The target is cyclin-dependent kinase inhibitor 3 isoform X2 from Crotalus tigris.

Target sequence: MSLTHQMRSPWGKNRHLFKYPGCRFKNIKRNLQKDIDELKSHGVLDVFVLCTKRELIKYRVPHLVETYQNYGITVHHHPISDGSTPDIARCCVILNELRNCLENKRKITIHCYGGLGRSCLMEACLLLQISDTVTPQQAIDCVRELRGSGAIQTLKQYNFLYDFPETLATYLATESKQPRSVSR

Starting minibinder sequence: NLERIFIAALQALSKMSEEEALASLEEFVKKLIEANGADNAEEIKRLYPQMMRILSRKFRRRRRERRRQ

In silico complex, binder last:
Amino acid sequence: MSLTHQMRSPWGKNRHLFKYPGCRFKNIKRNLQKDIDELKSHGVLDVFVLCTKRELIKYRVPHLVETYQNYGITVHHHPISDGSTPDIARCCVILNELRNCLENKRKITIHCYGGLGRSCLMEACLLLQISDTVTPQQAIDCVRELRGSGAIQTLKQYNFLYDFPETLATYLATESKQPRSVSR
Amino acid sequence: NLERIFIAALQALSKMSEEEALASLEEFVKKLIEANGADNAEEIKRLYPQMMRILSRKFRRRRRERRRQ
Repeated sequence: MSLTHQMRSPWGKNRHLFKYPGCRFKNIKRNLQKDIDELKSHGVLDVFVLCTKRELIKYRVPHLVETYQNYGITVHHHPISDGSTPDIARCCVILNELRNCLENKRKITIHCYGGLGRSCLMEACLLLQISDTVTPQQAIDCVRELRGSGAIQTLKQYNFLYDFPETLATYLATESKQPRSVSR
Repeated sequence: NLERIFIAALQALSKMSEEEALASLEEFVKKLIEANGADNAEEIKRLYPQMMRILSRKFRRRRRERRRQ
């Protein structure tokens, strides 16, 4: 049974994780109203924006977050530099928000304008977190099957995914050991 | 470009035995440095350790899996 079939059970079904609208056409001017109309037509209630502020200016949508909010879309703005990764604490915040949306059956989209790498990175991290049996390679393969062979765009992002189970475990262990005790 | 070339190499090298992969990677990087001169040398120096980290982790994992079987 393929990993894709496993992800189509309770957490992996595409009912609630809506496919990112196309940024593939580099010469197509952004029409923000058209993007909002498309999101609303699919019933998307939450948008995760991974673009930096500099990127929003570059793509001529400096007010994208505010505009989404004015149209009643909940915006989760978590800037990650293009081709890069979040630190583990930020990654956990993003994953908690994604899981909360999915558990409440809210349709979401993950949006990173400059390419699919950052959104696919977060998607792969989510797969790794919700399944006890998924390996980093399986998560990468699944995301590449779903989104295309260029879904993970940099070796830094590949390394983050391969390290993610260990990095997460270490982070959570350190969090549980952060009581008020003082070490000398 | 250079990042995409390394990612394609990662896919191919991951299918090899550890000994074959390490030898092939060293030859691949040597040829890239020779062909591209100084213009890409800094990018190659950045990418090589990241590639080695990925491959080393994969081969350590394969050794652990064989012990469990």

Every structure and binding outcome here is a computed prediction, not an experimental measurement.

Is binding impaired by Q to W at binder position 50 together with R to S at position 53? Yes, severely, in the prediction. In the starting design, these third-helix residues reach the target's L155, K156 and N159, and R53 forms a salt bridge with its D163. Bulky tryptophan may fit poorly and serine cannot keep that bridge, but no reliable complex emerges to show which matters.

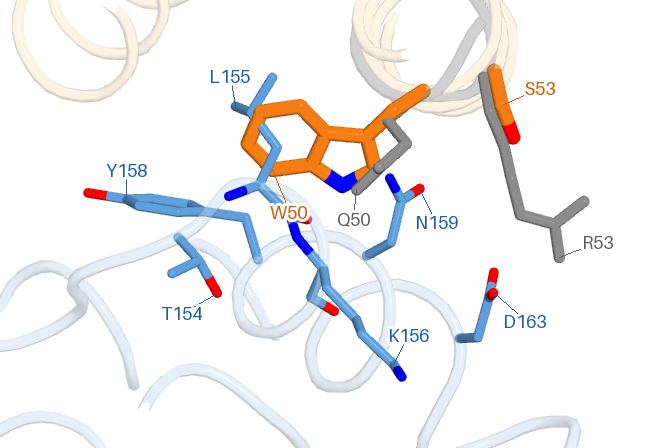
Q to W at 50 and R to S at 53, overlaid on the earlier pose near L155, N159 and D163, with old side chains gray, new ones orange and target residues blue. These views use one predicted model apiece and draw its polar contacts as dashes; the description keeps to bonds found in a majority of the models.

What is the net effect of E to F at position 3 with K to R at position 58? A large predicted loss. E3, on the binder's first helix, lies against the target's T154 and hydrogen-bonds to its L155 backbone, which phenylalanine's side chain cannot do. K58 hydrogen-bonds to the target's Q137 and Y162. The variant's placement is uncertain, and neither substitution can be blamed alone.

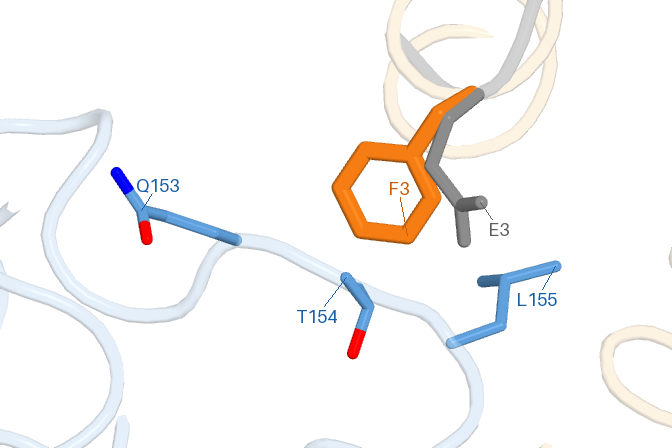
E to F at 3, overlaid on the earlier pose beside target Q153, T154 and L155.

Does S to L at position 14 retain, exceed or fall short of the starting design's binding? It is predicted to exceed it, and becomes the running best. Serine makes no consistent contact, while leucine grazes the target's Q137 and Y162. The binder's R53 gains a hydrogen bond to target N159, though K58 loses its own. Leucine may help by covering the interface's edge or stabilizing the first helix.

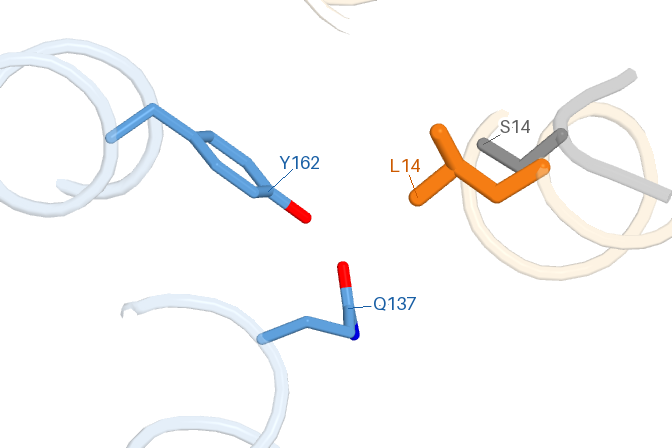
S to L at 14, with target Q137 and Y162.

Can I to V at position 7 be regarded as beneficial? No, it is predicted to be detrimental. Both side chains rest against the target's T154, L155 and Y158, and the binder's Q11 even gains hydrogen bonds. The contacts do not explain the loss, though the smaller valine may fill this space less snugly.

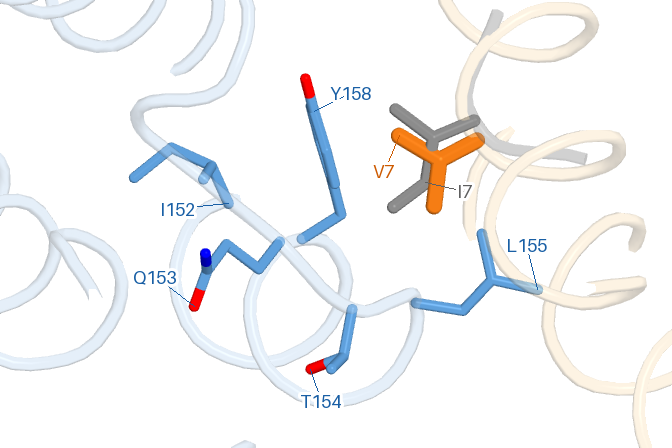
I to V at 7, with target T154, L155 and Y158.

Is F to Y at position 6, with L to I at position 47, predicted to strengthen or weaken binding? To weaken it greatly. Both positions still touch the target's L155, but the binder's Q50 and R53 lose hydrogen bonds to the target's K156 backbone and N159. An added hydroxyl, altered branching or both may disturb the fit around that leucine.

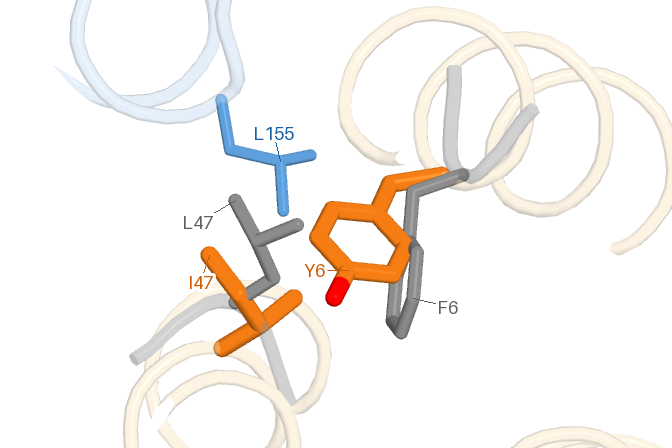
F to Y at 6 and L to I at 47, around target L155.

Does K to H at position 58 hurt binding? No, it is predicted to help, and joins L14 in the running best. The lysine has no lasting contact by this stage, whereas histidine settles against the target's Y162. A compact ring plausibly suits that aromatic surface better than a flexible chain. The binder's I54 and R61 also pick up contacts with target L155 and T135, respectively.

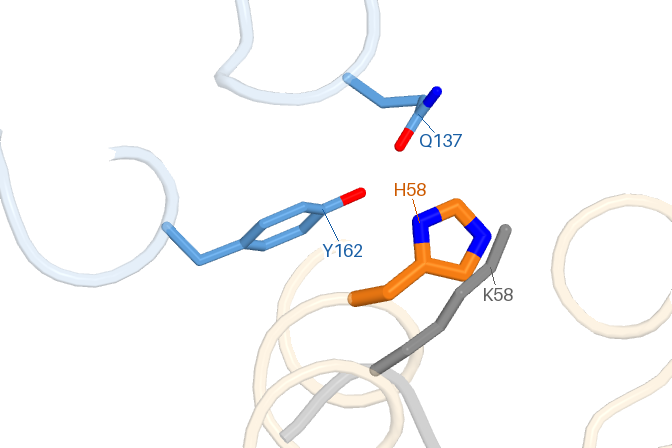
K to H at 58, with target Q137 and Y162.

Is binding impaired by R to L at position 53? Yes, the model expects weaker binding. Leucine still touches the target's N159, but gives up arginine's hydrogen bond to it and the salt bridge with target D163. The binder's R57 also loses its bridge to target E166. This acidic stretch appears to favor a positive partner.

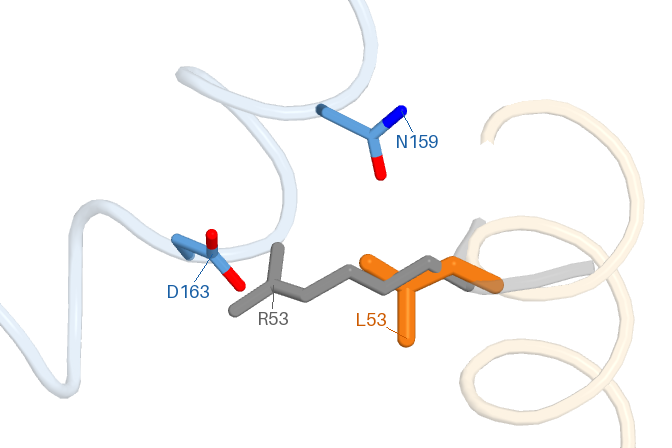
R to L at 53, with target N159 and D163.

What is the net effect of L to K at position 14? A steep predicted loss. Lysine gains a hydrogen bond to the target's Q137, but the binder's L10 and Q11 lose their contacts with target Y158, and Q11 also leaves target R144. Since leucine outperforms both serine and lysine, nonpolar character seems more useful here than hydrogen bonding.

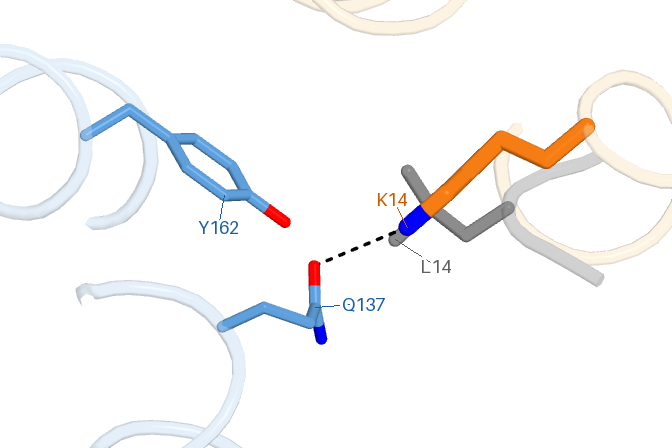
L to K at 14, with target Q137 and Y162.

Does R to T at position 61 retain, exceed or fall short of the running best's binding? It is predicted to retain it, and R61 stays. Arginine lies against the target's T135 and P136, while the shorter threonine only brushes T135. These outlying contacts apparently contribute little.

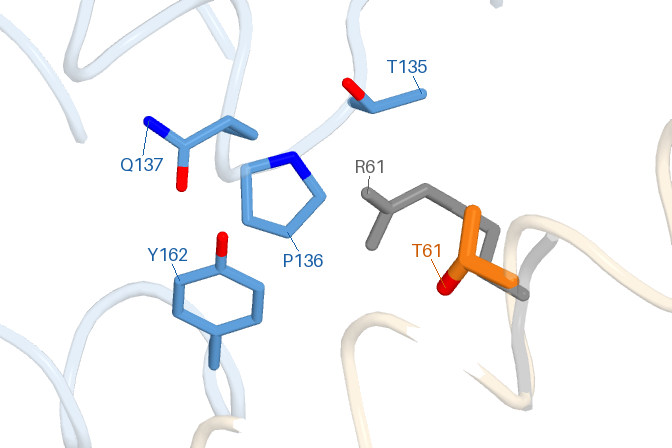
R to T at 61, with target T135 and P136.

Can E to D at position 65 be regarded as beneficial? No, it is inconsequential in the prediction and is not kept. Glutamate, far along the third helix, only skims the target's T135. Aspartate keeps the charge but drops that faint contact, seemingly at no cost.

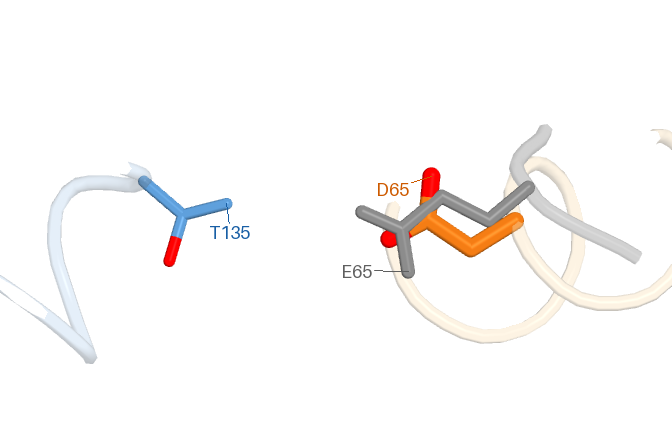
E to D at 65, with target T135.

Is Q to M at position 50 predicted to strengthen or weaken binding? Neither, so Q50 remains. Methionine replaces glutamine's hydrogen bond to the target's K156 backbone with packing against that residue. The contact with target L155 survives, as does the bond from the binder's backbone to target N159. Packing may compensate for the lost polar interaction.

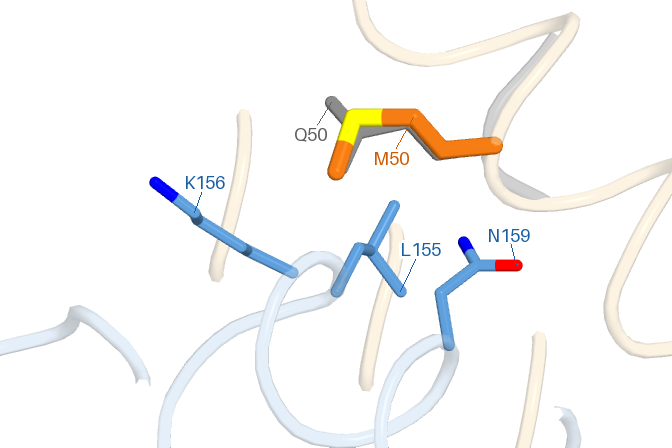
Q to M at 50, with target L155, K156 and N159.

Does I to Y at position 54, with R to F at position 57, hurt binding? Yes, predicted binding suffers badly. Tyrosine gains hydrogen bonds to the target's Q137 and N159 but loses isoleucine's contact with its L155. Phenylalanine stays against target Y162 but forfeits arginine's salt bridges to target D163 and E166. Lost charge pairing, crowding or both could be responsible.

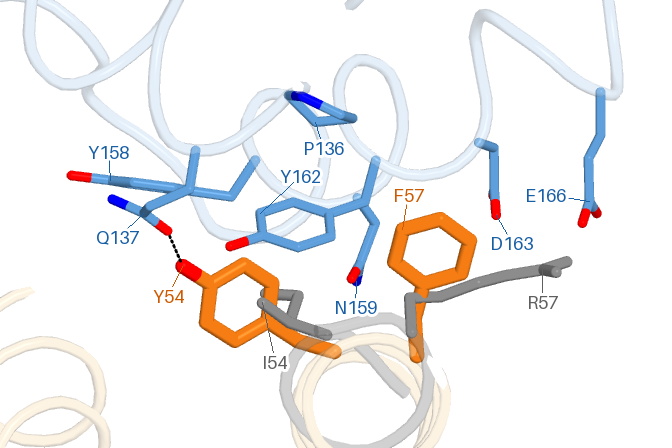
I to Y at 54 and R to F at 57, with target Q137, Y162, D163 and E166.

Is binding impaired by L to Q at position 47? Yes, according to the prediction. Glutamine still meets the target's L155, and the binder's M51 joins it there. A polar amide is probably a poorer partner than leucine for that hydrophobic side chain.

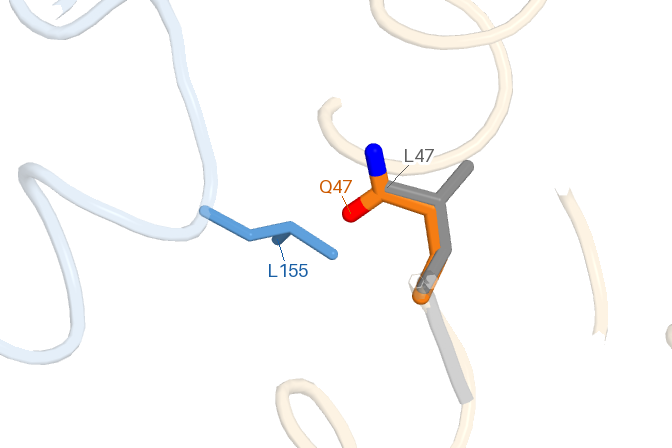
L to Q at 47, beside target L155.

What is the net effect of E to K at position 3 with L to V at position 47? A large predicted loss, with no dependable pose to inspect. One substitution reverses the charge of the residue that hydrogen-bonds to the target's L155 backbone, and the other shortens a partner of the L155 side chain. Either could do the damage.

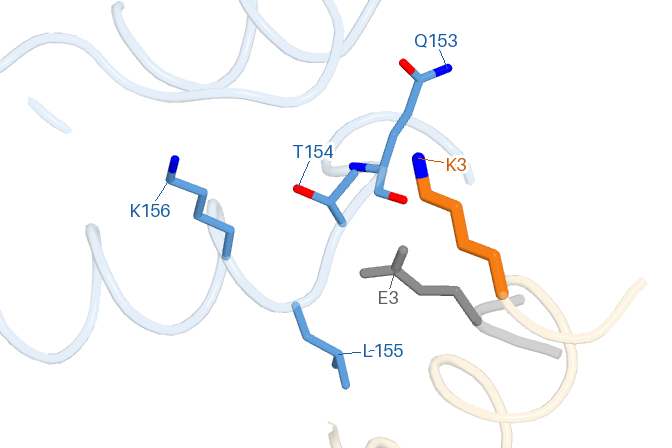
E to K at 3, overlaid on the earlier pose near target T154, L155 and K156.

Does I to V at position 54, with E to Q at position 65, retain, exceed or fall short of the running best's binding? It is predicted to exceed it, and both are carried forward. Valine keeps the contacts with the target's Y158, N159 and Y162 but releases its L155, which the binder's M51 now reaches. The binder's H58 adds packing with target Q137 and a hydrogen bond to Y162, while Q65 loses glutamate's faint touch on target T135. The smaller valine may let the helix settle, but removing a negative charge could also help, and neither is tested alone.

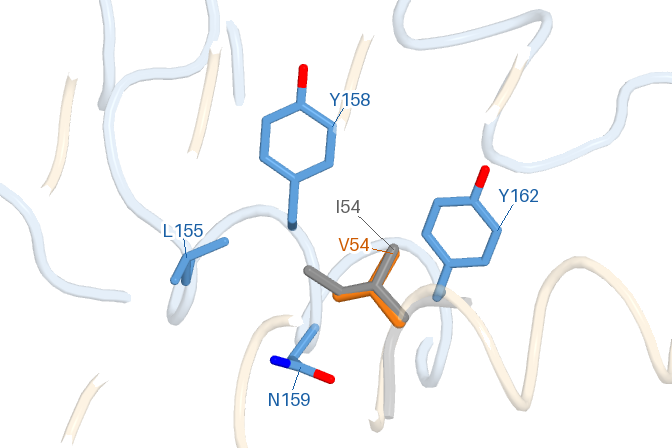
I to V at 54, with target L155, Y158, N159 and Y162.

Can Q to N at position 11, with M to L at position 51, be regarded as beneficial? No, predicted binding is about the same, and neither is kept. Like glutamine, asparagine rests against the target's R144 and hydrogen-bonds to its Y158. Leucine takes over methionine's contact with target L155, so both roles are preserved.

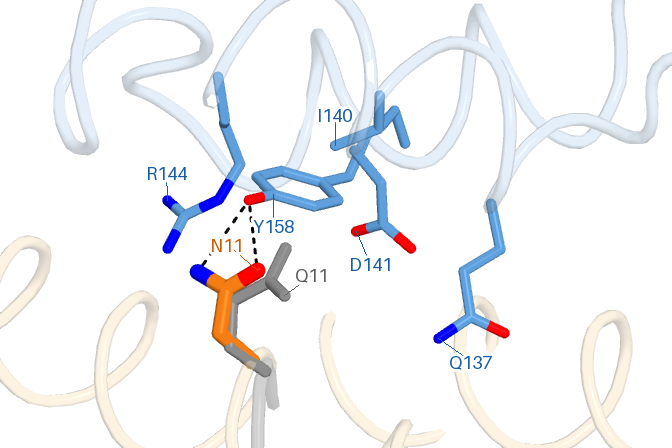
Q to N at 11, with target R144 and Y158.

The best design overall carries L14, V54, H58 and Q65, and is predicted to bind far better than the starting design, with a confidently modelled interface.

Final sequence: NLERIFIAALQALLKMSEEEALASLEEFVKKLIEANGADNAEEIKRLYPQMMRVLSRHFRRRRRQRRRQ

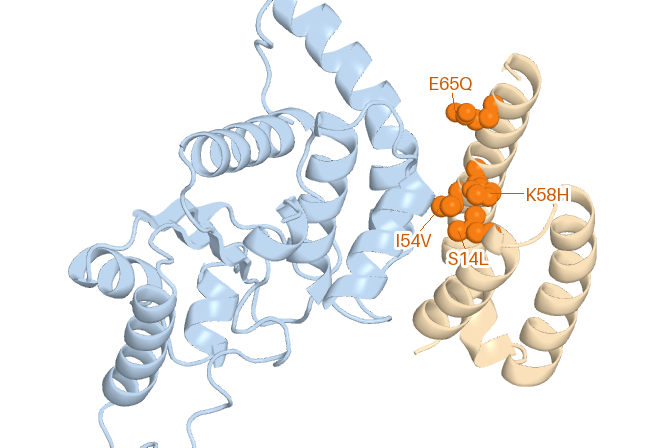
The whole final complex, with the target pale blue, the binder pale orange and side chains that differ from the start as orange spheres.

The predictions favor a close hydrophobic fit around the target's L155 and Y158, supplied by the binder's F6, I7, L10, L47, M51 and V54. Around the target's Y162, they favor leucine at binder position 14 and histidine at 58. Polar contacts frame this core: binder E3 reaches the target's L155 backbone, an amide at 11 bonds to its Y158, and arginines at 53 and 57 pair with its acidic D163 and E166. Position 50 accepts glutamine or methionine, and the outlying 61 and 65 appear tolerant.

The predictions argue against shrinking I7, making position 47 polar, putting lysine at 14 or replacing R53 with leucine. Replacing E3 or R57, adding a hydroxyl at 6, or placing large aromatics at 50 or 54 also looks risky, though those substitutions appear only in pairs.